Client: My target is the pilus assembly protein PilZ from Desulfobacterales, possibly just one domain of it: MSKFQNIDINIGSPMQIEFESVKFRFKTDFVGMVHHSFLIVKMPSSKSLNNIAKIFSQGRNTIVRFVHKGIAYGFPTKVNCAVVKPAKLLFLDYPKNVEAYRLRNHERVLCLLPADLVMSSGSTIPGHVTDISKTGCLLTAENTAFYNKEELPSKDSILAISLQLPGFENTISISSKVKNINPTKDQIKMGLKFVSMSDDAHERLFDFLESVGVD

My starting design is a 93-residue minibinder: SIRLEISENGSLKTLRFTANYPPNEEGNPRKFILFLLVSKEISEEDLEELIEEVKEALEKEDFEKLKEIIEKRGIIKSILYNPDMEEAVKIFQ

Co-folded model of the target and the binder:
């Protein structure tokens, strides 16, 4: 779990800012801050900015991102005011929390881990776990592995996954509940909540998750 | 830089390659960790060749070549990554 962090940011440090309803990340620079009051960045300028005055209006929701010592951080905030004299500056509300985007951020890990879906019928469907946490995962399989939609698991049904963790010969088995099923053109994506696993599987999974958050 | 760690468990060796690439234009970190499971009985010559080819592909960020190297040998792989490496990981999906 991420705790509140005081992060020293040098003047001139690169930042990115994204404004509500504007699907573009603008490059800018950190100018300064007054602790618990406001943050100052250079006013973004770009040929893609139309209606600049409306974009910088007070109360506009924004997301600010920056890198510090190799770690990406981000936080939501709001435009406080925009100033054009003596320099073009944007004042933002001071953020409540600044979140890190390391491998253990939000306790979910982005991955590509070999896994089989074990259907209640005993059939296995090959696939991959594409994100995973202590409590659940996202399993992705090719659409063609499910030739008949009548064989797709239903929401809230119980099934198992057979997961290949790095460093071990054998897989671990995890009983899981289907939380959602999202078919796409080529793939079926399934959100799974872990229901039960052996003590050995639990130990291996949790050791793996903690090990990838250390670097 | 590419950091390599080798561990053994049972009949397998696990090769862990950690790539910490420079941040992208948006300043977001780009980390890619590759695990390769190989037989403990792999010859030292074949292991060294695999390691050199994988390191070179990772250093050049040539993920299509990396996929070819892995698939040619039928090696089980696992990948961990930061969000900004998603496009590279899609090559393996």
């Amino acid at each position: 779990m991420s705790k509140f962090q005081n992060i020293d940011i040098n003047i001139g440090s690169p930042m990115q800012i994204e404004f509500e309803s504007v699907k573009f990340r603008f490059k800018t620079d950190f100018v300064g801050m007054v602790h618990h009051s406001f943050l100052i960045v250079k006013m973004p300028s770009s040929k893609s900015l139309n209606n600049i005055a409306k974009i910088f209006s007070q109360g506009r929701n924004t997301i600010v991102r920056f890198v510090h010592k190799g770690i990406a951080y981000g936080f939501p905030t709001k435009v406080n005011c925009a100033v054009v004299k003596p320099a073009k500056l944007l004042f933002l509300d001071y953020p409540k929390n600044v979140e890190a985007y390391r491998l253990r951020n939000h306790e979910r890990v982005l991955c590509l881990l070999p896994a089989d879906l074990v259907m209640s019928s005993g059939s296995t469907i090959p696939g991959h776990v594409t994100d995973i946490s202590k409590t659940g995962c996202l399993l992705t399989a090719e659409n063609t592995a499910f030739y008949n939609k009548e064989e797709l698991p239903s929401k809230d049904s119980i099934l198992a996954i057979s997961l290949q963790l790095p460093g071990f010969e054998n897989t671990i088995s995890i009983s899981s509940k289907v939380k959602n099923i999202n078919p796409t053109k080529d793939q079926i994506k399934m959100g799974l909540k872990f229901v039960s696993m052996s003590d050995d599987a639990h130990e291996r999974l949790f050791d793996f998750l903690e090990s990838v958050g250390v670097d | 830089s590419i950091r390599l760690e080798i561990s053994e468990n049972g009949s397998l060796k696990t090769l862990r390659f950690t790539a910490n690439y420079p941040p992208n234009e948006e300043g977001n970190p780009r980390k890619f960790i590759l695990f390769l499971l190989v037989s403990k009985e792999i010859s030292e010559e074949d292991l060294e060749e695999l390691i050199e080819e994988v390191k070179e592909a990772l250093e050049k960020e040539d993920f299509e070549k990396l996929k070819e190297i892995i698939e040619k040998r039928g090696i089980i792989k696992s990948i961990l990554y930061n969000p900004d490496m998603e496009e590279a990981v899609k090559i393996f999906q």

Where does it sit?

Consultant: The binder's fourth strand pairs with the target strand carrying Leu110 to Leu112. The site also takes in the target's loop from Pro166 to Glu169 and a helix bearing Phe208 and Val212. Every residue numbered above 93 is the target's, and every mutation is the binder's. The structures are predicted, and all verdicts on binding are computed from their interfaces, not measured. Each design is built on and compared with the reference, the best so far.

Client: Phe35, in the binder's third strand, rests on target Pro166, and Val89, in its third helix, on Leu112. What are F35S and V89M likely to do to binding?

Consultant: Likely diminish it greatly. No reliable bound arrangement emerges, so the new contacts are unknown. Losing an aromatic ring against proline may matter, but the two mutations cannot be separated here.

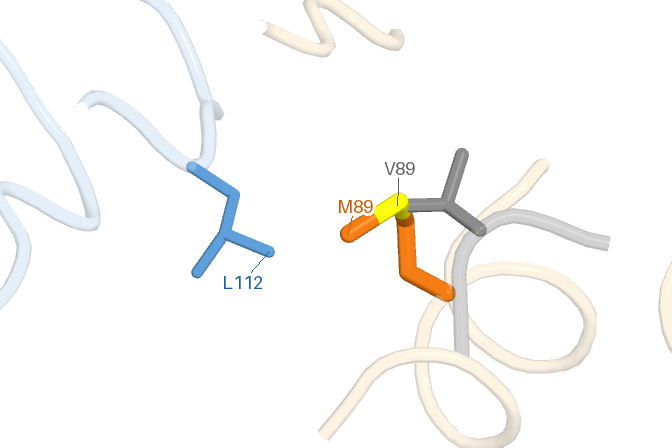
V89M beside target Leu112, with the old side chain gray, the new one orange and the target blue. The close-ups each come from a single predicted structure, whose polar contacts are dashed; a bond that most other predictions lack is treated as absent in the text.

Client: Leu80, in the pairing strand, touches Cys111, Phe208 and Val212. Loop residue Gln93 lies on Leu112, Lys77 grazes Leu112 and Pro114, and Ile91 has no steady partner. Which way does affinity move with K77P, L80F, I91L and Q93L?

Consultant: Upward, in the prediction, so this becomes the reference. Phe80 adds Val109 to the old partners, and Leu93 stays on Leu112. The binder shifts, bringing its Asn9 to Phe168 and Glu169 and letting Arg16 hydrogen-bond to Ser211's backbone. The larger ring plausibly fills the hydrophobic hollow better, though all four mutations share the credit.

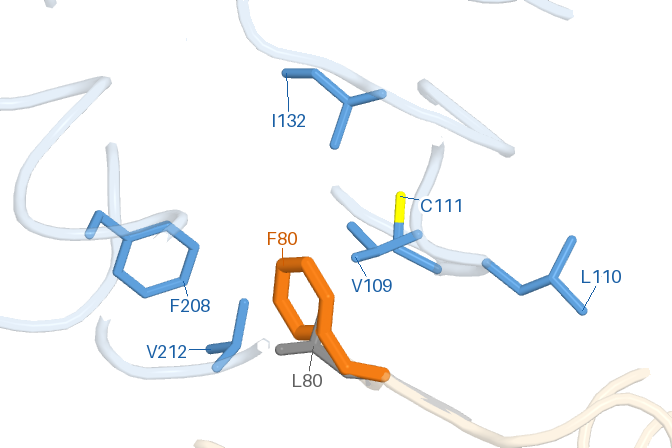
L80F among target Val109, Cys111, Phe208 and Val212.

Client: Leu12, in the second strand, touches Glu169, and Leu93 touches Leu112, while Asn20 and Pro23 make no lasting contact. Rate L12K, N20D, P23K and L93Q.

Consultant: Neutral, most likely, so the reference stays. Lys12 leaves Glu169 despite their opposite charges, Gln93 still lies on Leu112, and Asn9 moves its hydrogen bond to Gly167. Leucine at 93 seems dispensable in this setting.

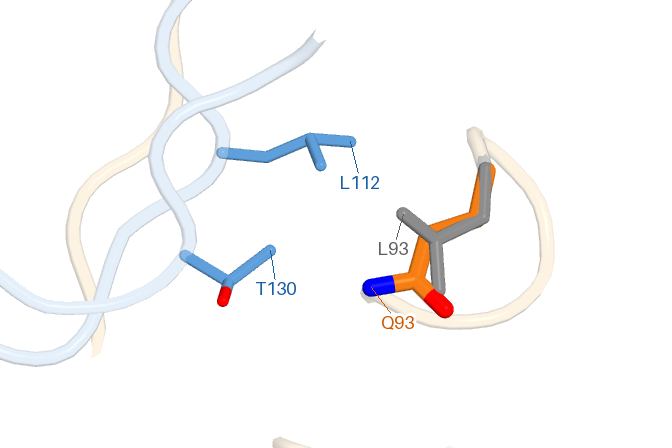
L93Q near target Leu112 and Thr130.

Client: Leu37, in the third strand, sits against Gln164 and Pro166, and loop residue Met85 has no regular partner. Do L37D and M85L tend to improve or spoil binding?

Consultant: They are predicted to improve it, and both carry forward into the new reference. Asp37 keeps Pro166 and hydrogen-bonds to Gly167's backbone, while Leu85 stays off the target. The binder shifts, so Asn9 also bonds to Gly167 and Leu12 settles on Gly167 and Phe168. A short polar side chain probably suits this loop's exposed backbone, though an indirect effect of M85L remains possible.

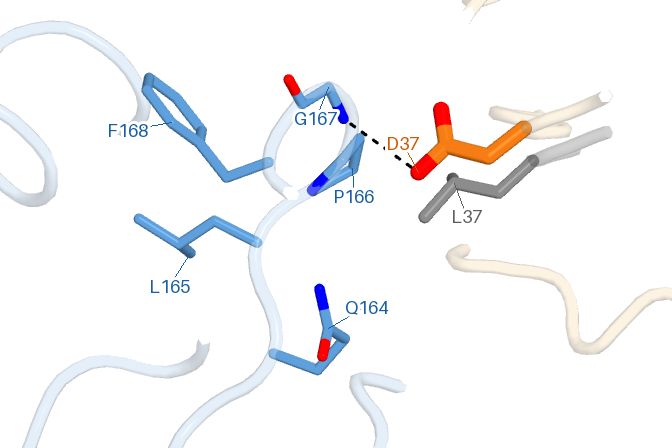
L37D against the target stretch from Gln164 to Phe168.

Client: Ile76 touches Pro114, which Pro77 only skims. Phe80 now meets Val109, Cys111, Leu113, Phe208 and Val212, and Tyr81 pairs backbones with Leu110 while covering Leu110 and Cys111. Do I76R, P77M, F80L and Y81L loosen the hold?

Consultant: Yes, the modelled hold is reduced. The binder shifts, and Arg76 gains hydrogen bonds to Gln164 and Phe168. However, Leu80 loses Cys111 and Leu113, and Leu81 loses Cys111. The new polar contacts apparently fail to repay the thinner packing.

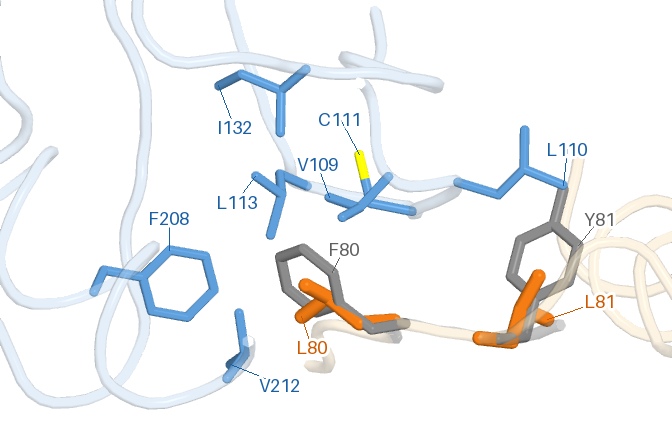
F80L and Y81L near target Val109, Leu110, Cys111, Leu113 and Phe208.

Client: Along the pairing strand, Ser78 touches Pro166, Ile79 pairs with and lies on Leu112, Phe80 fills the hollow and Tyr81 covers Leu110. Would S78A, I79L, F80R and Y81M disrupt binding?

Consultant: Yes, binding is predicted to weaken. Positions 78, 79 and 81 keep their partners. Arg80 hydrogen-bonds to Val212's backbone but gives up Cys111, Leu113 and Phe208, and Val89 leaves Leu112. A charged group in so oily a spot is the likeliest problem.

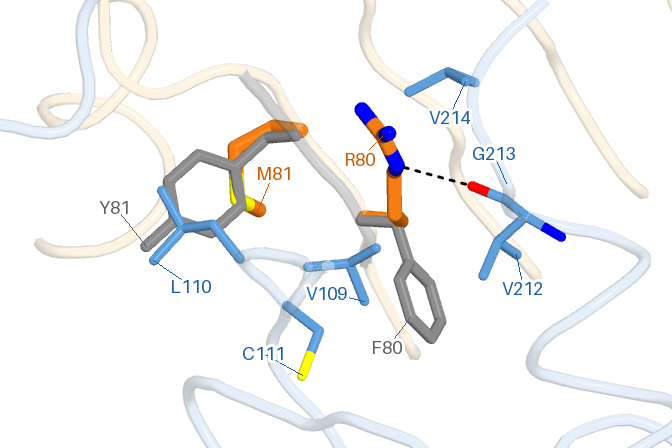
F80R and Y81M near target Val109, Leu110, Cys111 and Val212.

Client: Asn9, in the first strand, and Asp37 both hydrogen-bond to Gly167's backbone. What are N9T and D37H likely to do?

Consultant: Likely diminish binding. Both bonds survive, His37 adds Gln164, and the binder's Arg3 and Arg16 form salt bridges with Asp215. Yet Leu12 loses Gly167 and Phe168. The bulkier histidine may alter how the loop seats, but the contacts give no clear explanation.

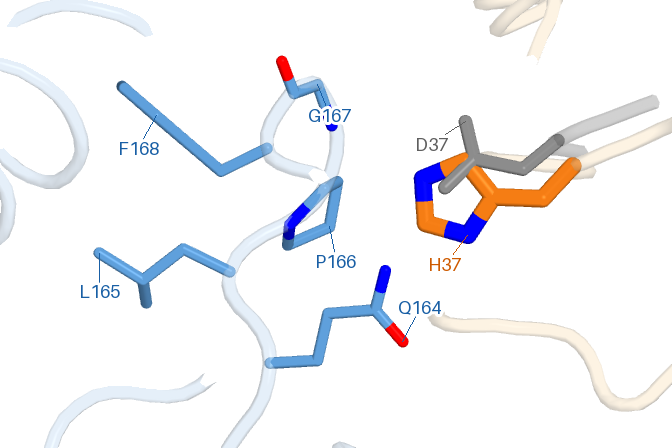
D37H beside target Gln164, Pro166, Gly167 and Phe168.

Client: Asn9 bonds to Gly167, and Phe35 in the reference spans Pro166, Phe208 and Val212. Where does affinity go with N9M and F35I?

Consultant: Downward, by the prediction. Met9 touches Phe168 but cannot supply the side-chain hydrogen bond, and Thr14 also loses its bond to Gly167. Ile35 falls short of Val212. Either the weaker hold on the loop or the smaller side chain could be responsible.

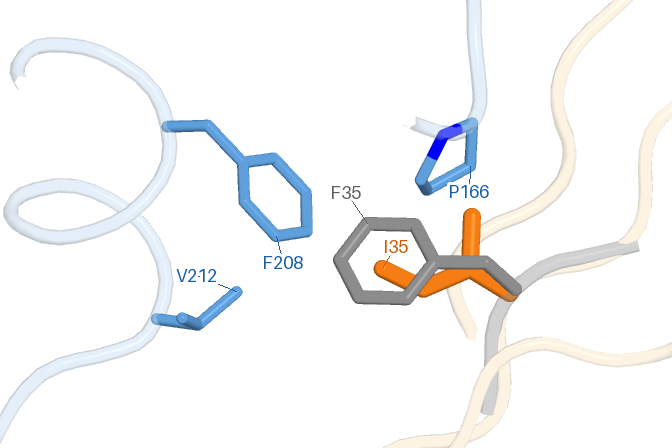
F35I with target Pro166, Phe208 and Val212.

Client: Leu12 lies along Gly167 to Glu169, Ile79 on Leu112, Tyr81 on Leu110 and Cys111, and Leu93 on Leu112 and His128. How do you rate L12A, I79E, Y81R and L93A?

Consultant: Very harmful, most likely. Strand pairing persists, but both alanines lose their packing, Arg81 loses Cys111, and the binder shifts, pulling Asp37 off the loop. Charged side chains probably make poor covers for the target's two leucines.

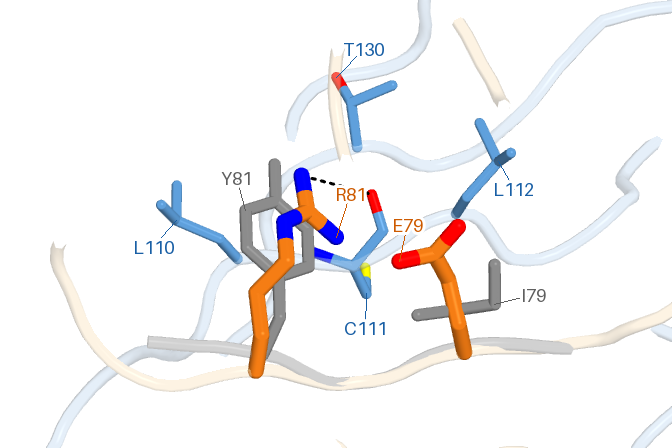
Y81R and I79E across from target Leu110, Cys111 and Leu112.

Client: Take those same positions, with Leu12 on the loop and Ile79, Tyr81 and Leu93 over the target strand. Do L12F, I79T, Y81Q and L93V improve or spoil binding?

Consultant: They are expected to spoil it badly. Phe12 keeps all its loop partners, but Thr79 stops packing on Leu112, Val93 only brushes it, and Gln81 loses Cys111. With the backbone bonds intact, this suggests that pairing needs hydrophobic side chains to support it.

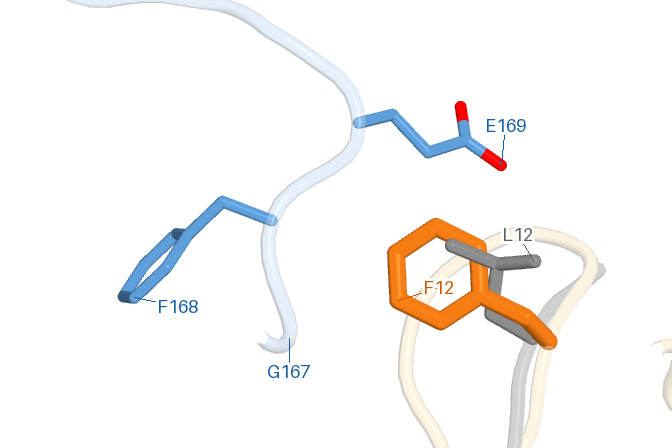
L12F along target Gly167, Phe168 and Glu169.

Client: Arg16, in the second strand, bonds to Ser211, Asp37 bonds to Gly167, Phe80 sits in the hollow and Tyr81 covers Leu110 and Cys111. Do R16H, D37F, F80L and Y81V reduce the hold?

Consultant: Yes, the predicted hold drops sharply. His16 and Phe37 lose those hydrogen bonds, Leu80 loses Leu113, and Val81 loses Cys111. As the binder shifts, Leu12 and Thr14 also let go of Gly167. Losses across the whole site probably add up.

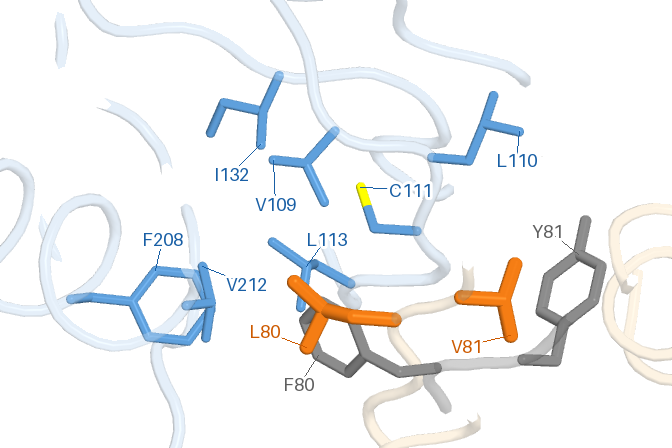
F80L and Y81V facing target Leu110, Cys111, Leu113, Phe208 and Val212.

Client: Asn9 and Arg16 bond to Gly167 and Ser211, while Phe35 and Phe80 both touch Phe208 and Val212. Would N9Q, R16S, F35S and F80I disrupt binding?

Consultant: Yes, the prediction is weaker binding. Gln9 trades its bond for contact with Phe168, Ser16 loses Ser211, Ser35 keeps only Pro166, and Ile80 misses Leu113. Less cover on the target helix is a plausible cause. Still, the complex forms, so F35S does not always abolish the predicted fit.

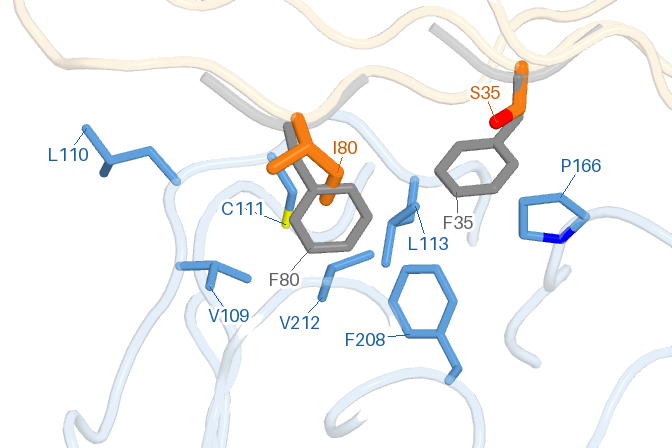
F80I and F35S near target Leu113, Pro166, Phe208 and Val212.

Client: The binder's loop residue Gly27 has no steady contact, Asp37 holds Pro166 and Gly167, and Val89 and Leu93 lie on Leu112. What should G27D, D37N, V89A and L93R do?

Consultant: Likely diminish binding. Asp27 only grazes the target's own Lys27, Ala89 scarcely reaches Leu112, and Arg93 keeps Leu112 but loses His128. Asn37 and Asn9 both lose their Gly167 bonds. Asparagine is about aspartate's size, so the charge may matter, though this design does not isolate it.

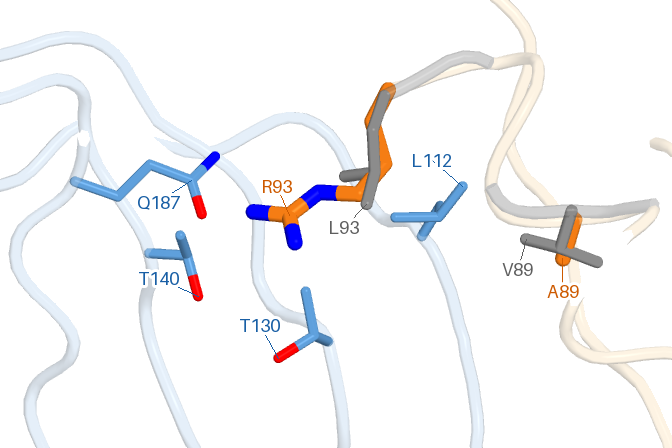
L93R and V89A near target Leu112, Thr130 and Gln187.

Client: Asp37 touches Pro166 and bonds to Gly167, and Tyr81 covers Leu110 and Cys111. Which way does affinity move with D37Q and Y81V?

Consultant: Downward, as computed. Gln37 keeps the bond but leaves Pro166, and Val81 loses Cys111. Leu12 also comes off Gly167 and Phe168, as with every replacement of Asp37 so far, hinting that aspartate helps seat the loop. The missing tyrosine ring could matter just as much.

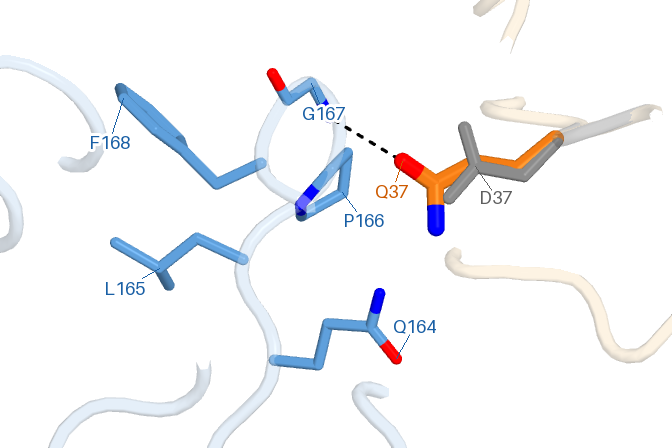
D37Q beside target Gln164, Pro166 and Gly167.

Client: Leu12 lies on the loop, Arg16 bonds to Ser211, Phe35 bridges Pro166 and the helix, and Ile79 covers Leu112. Rate L12Y, R16E, F35L and I79K.

Consultant: Severely harmful, most likely. The prediction finds no trustworthy placement, leaving no contacts to read. Glu16 might be repelled by the target's Asp215, and Lys79 brings charge to a leucine, but both explanations are conjecture.

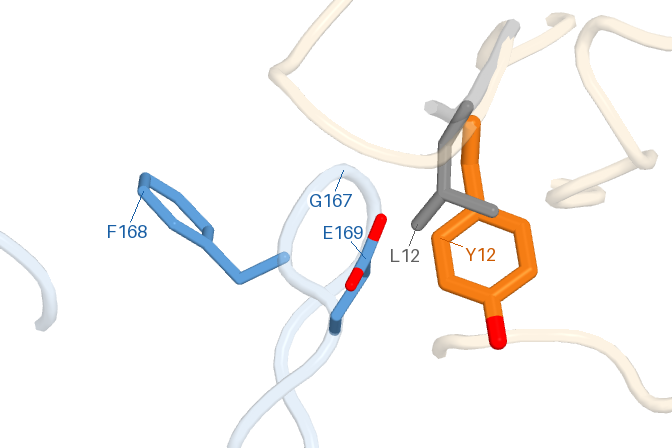
L12Y overlaid on the reference's pose, beside target Gly167, Phe168 and Glu169.

Client: Loop residue Ser11 bonds to Glu169 through both backbone and side chain. Arg16 bonds to Ser211, Pro77 skims Leu112 and Pro114, and Val89 rests on Leu112. Do S11A, R16Y, P77F and V89M improve or spoil things?

Consultant: They are predicted to spoil binding considerably. Ala11 keeps only the backbone bond, Tyr16 merely brushes Ser211, and Ile76 leaves Pro114. Phe77 and Met89 make only glancing contact. The extra bulk seems to buy little in return for the lost hydrogen bonds.

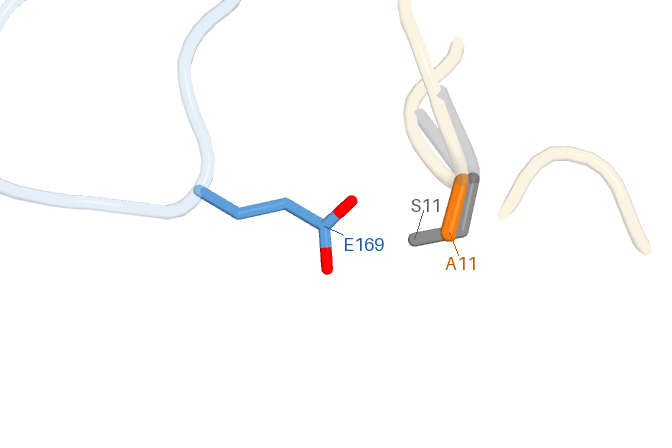
S11A next to target Glu169.

Client: Arg16 bonds to Ser211, Phe80 fills the hollow, Tyr81 covers Leu110 and Cys111, and Phe92, in the third helix, grazes Leu112. Do R16W, F80L, Y81R and F92Q weaken the hold?

Consultant: Yes, the expected hold is much weaker. Trp16 touches Ser211 without bonding, Leu80 loses Leu113, and Arg81 loses Cys111. Gln92 has no steady contact, and Val89 and Leu93 both leave Leu112. Phe92 may help position those neighbours, although its effect is not isolated.

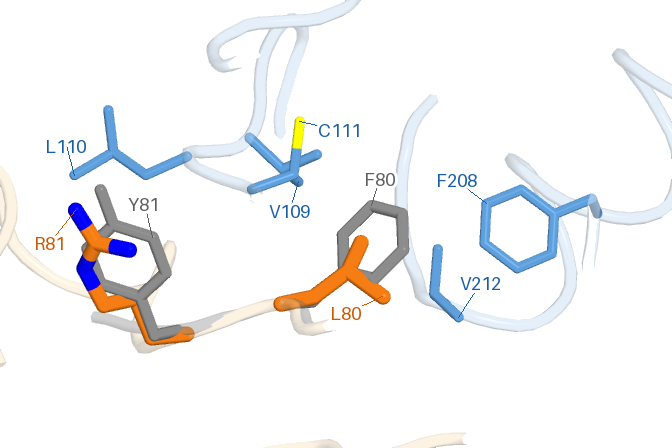
F80L and Y81R near target Leu110, Cys111, Phe208 and Val212.

Client: Which design comes out best?

Consultant: The one carrying L37D, K77P, L80F, M85L, I91L and Q93L. It is predicted to bind far better than the start, with a confidently modelled interface: SIRLEISENGSLKTLRFTANYPPNEEGNPRKFILFLDVSKEISEEDLEELIEEVKEALEKEDFEKLKEIIEKRGIIPSIFYNPDLEEAVKLFL

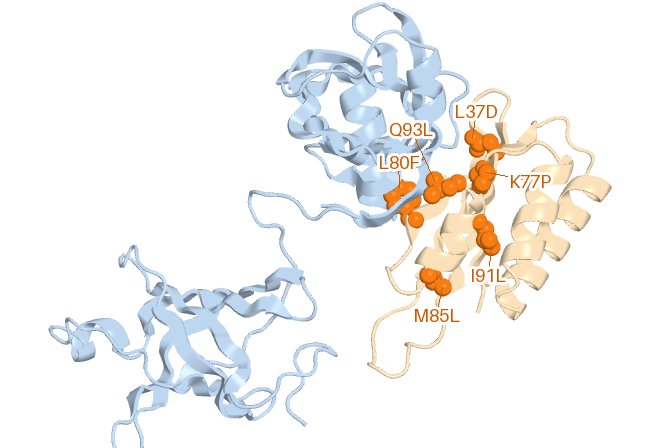
The final complex, with the target pale blue, the binder pale orange and the side chains that differ from the start as orange spheres.

Client: So what does this target want?

Consultant: The predictions favor a binder strand paired with target Leu110 and Leu112 and supported by hydrophobic side chains: isoleucine at 79, tyrosine at 81, and phenylalanine at 80 reaching Val109, Cys111, Leu113, Phe208 and Val212. The binder's Phe35 links that helix to Pro166, while Val89 and Leu93 help cover Leu112, though 93 tolerated glutamine in one design.

At the target loop, they favor small polar groups, with Asp37, Asn9 and Thr14 bonding to Gly167's backbone and Ser11 to Glu169, and Leu12 lying alongside. Arg16 adds a bond to Ser211.

They argue against shrinking the aromatic side chains at 35, 80 and 81, putting charged or small polar residues at 79 to 81, and replacing Asp37 or Arg16. Because the mutations always came in groups, these preferences are inferences from recurring patterns.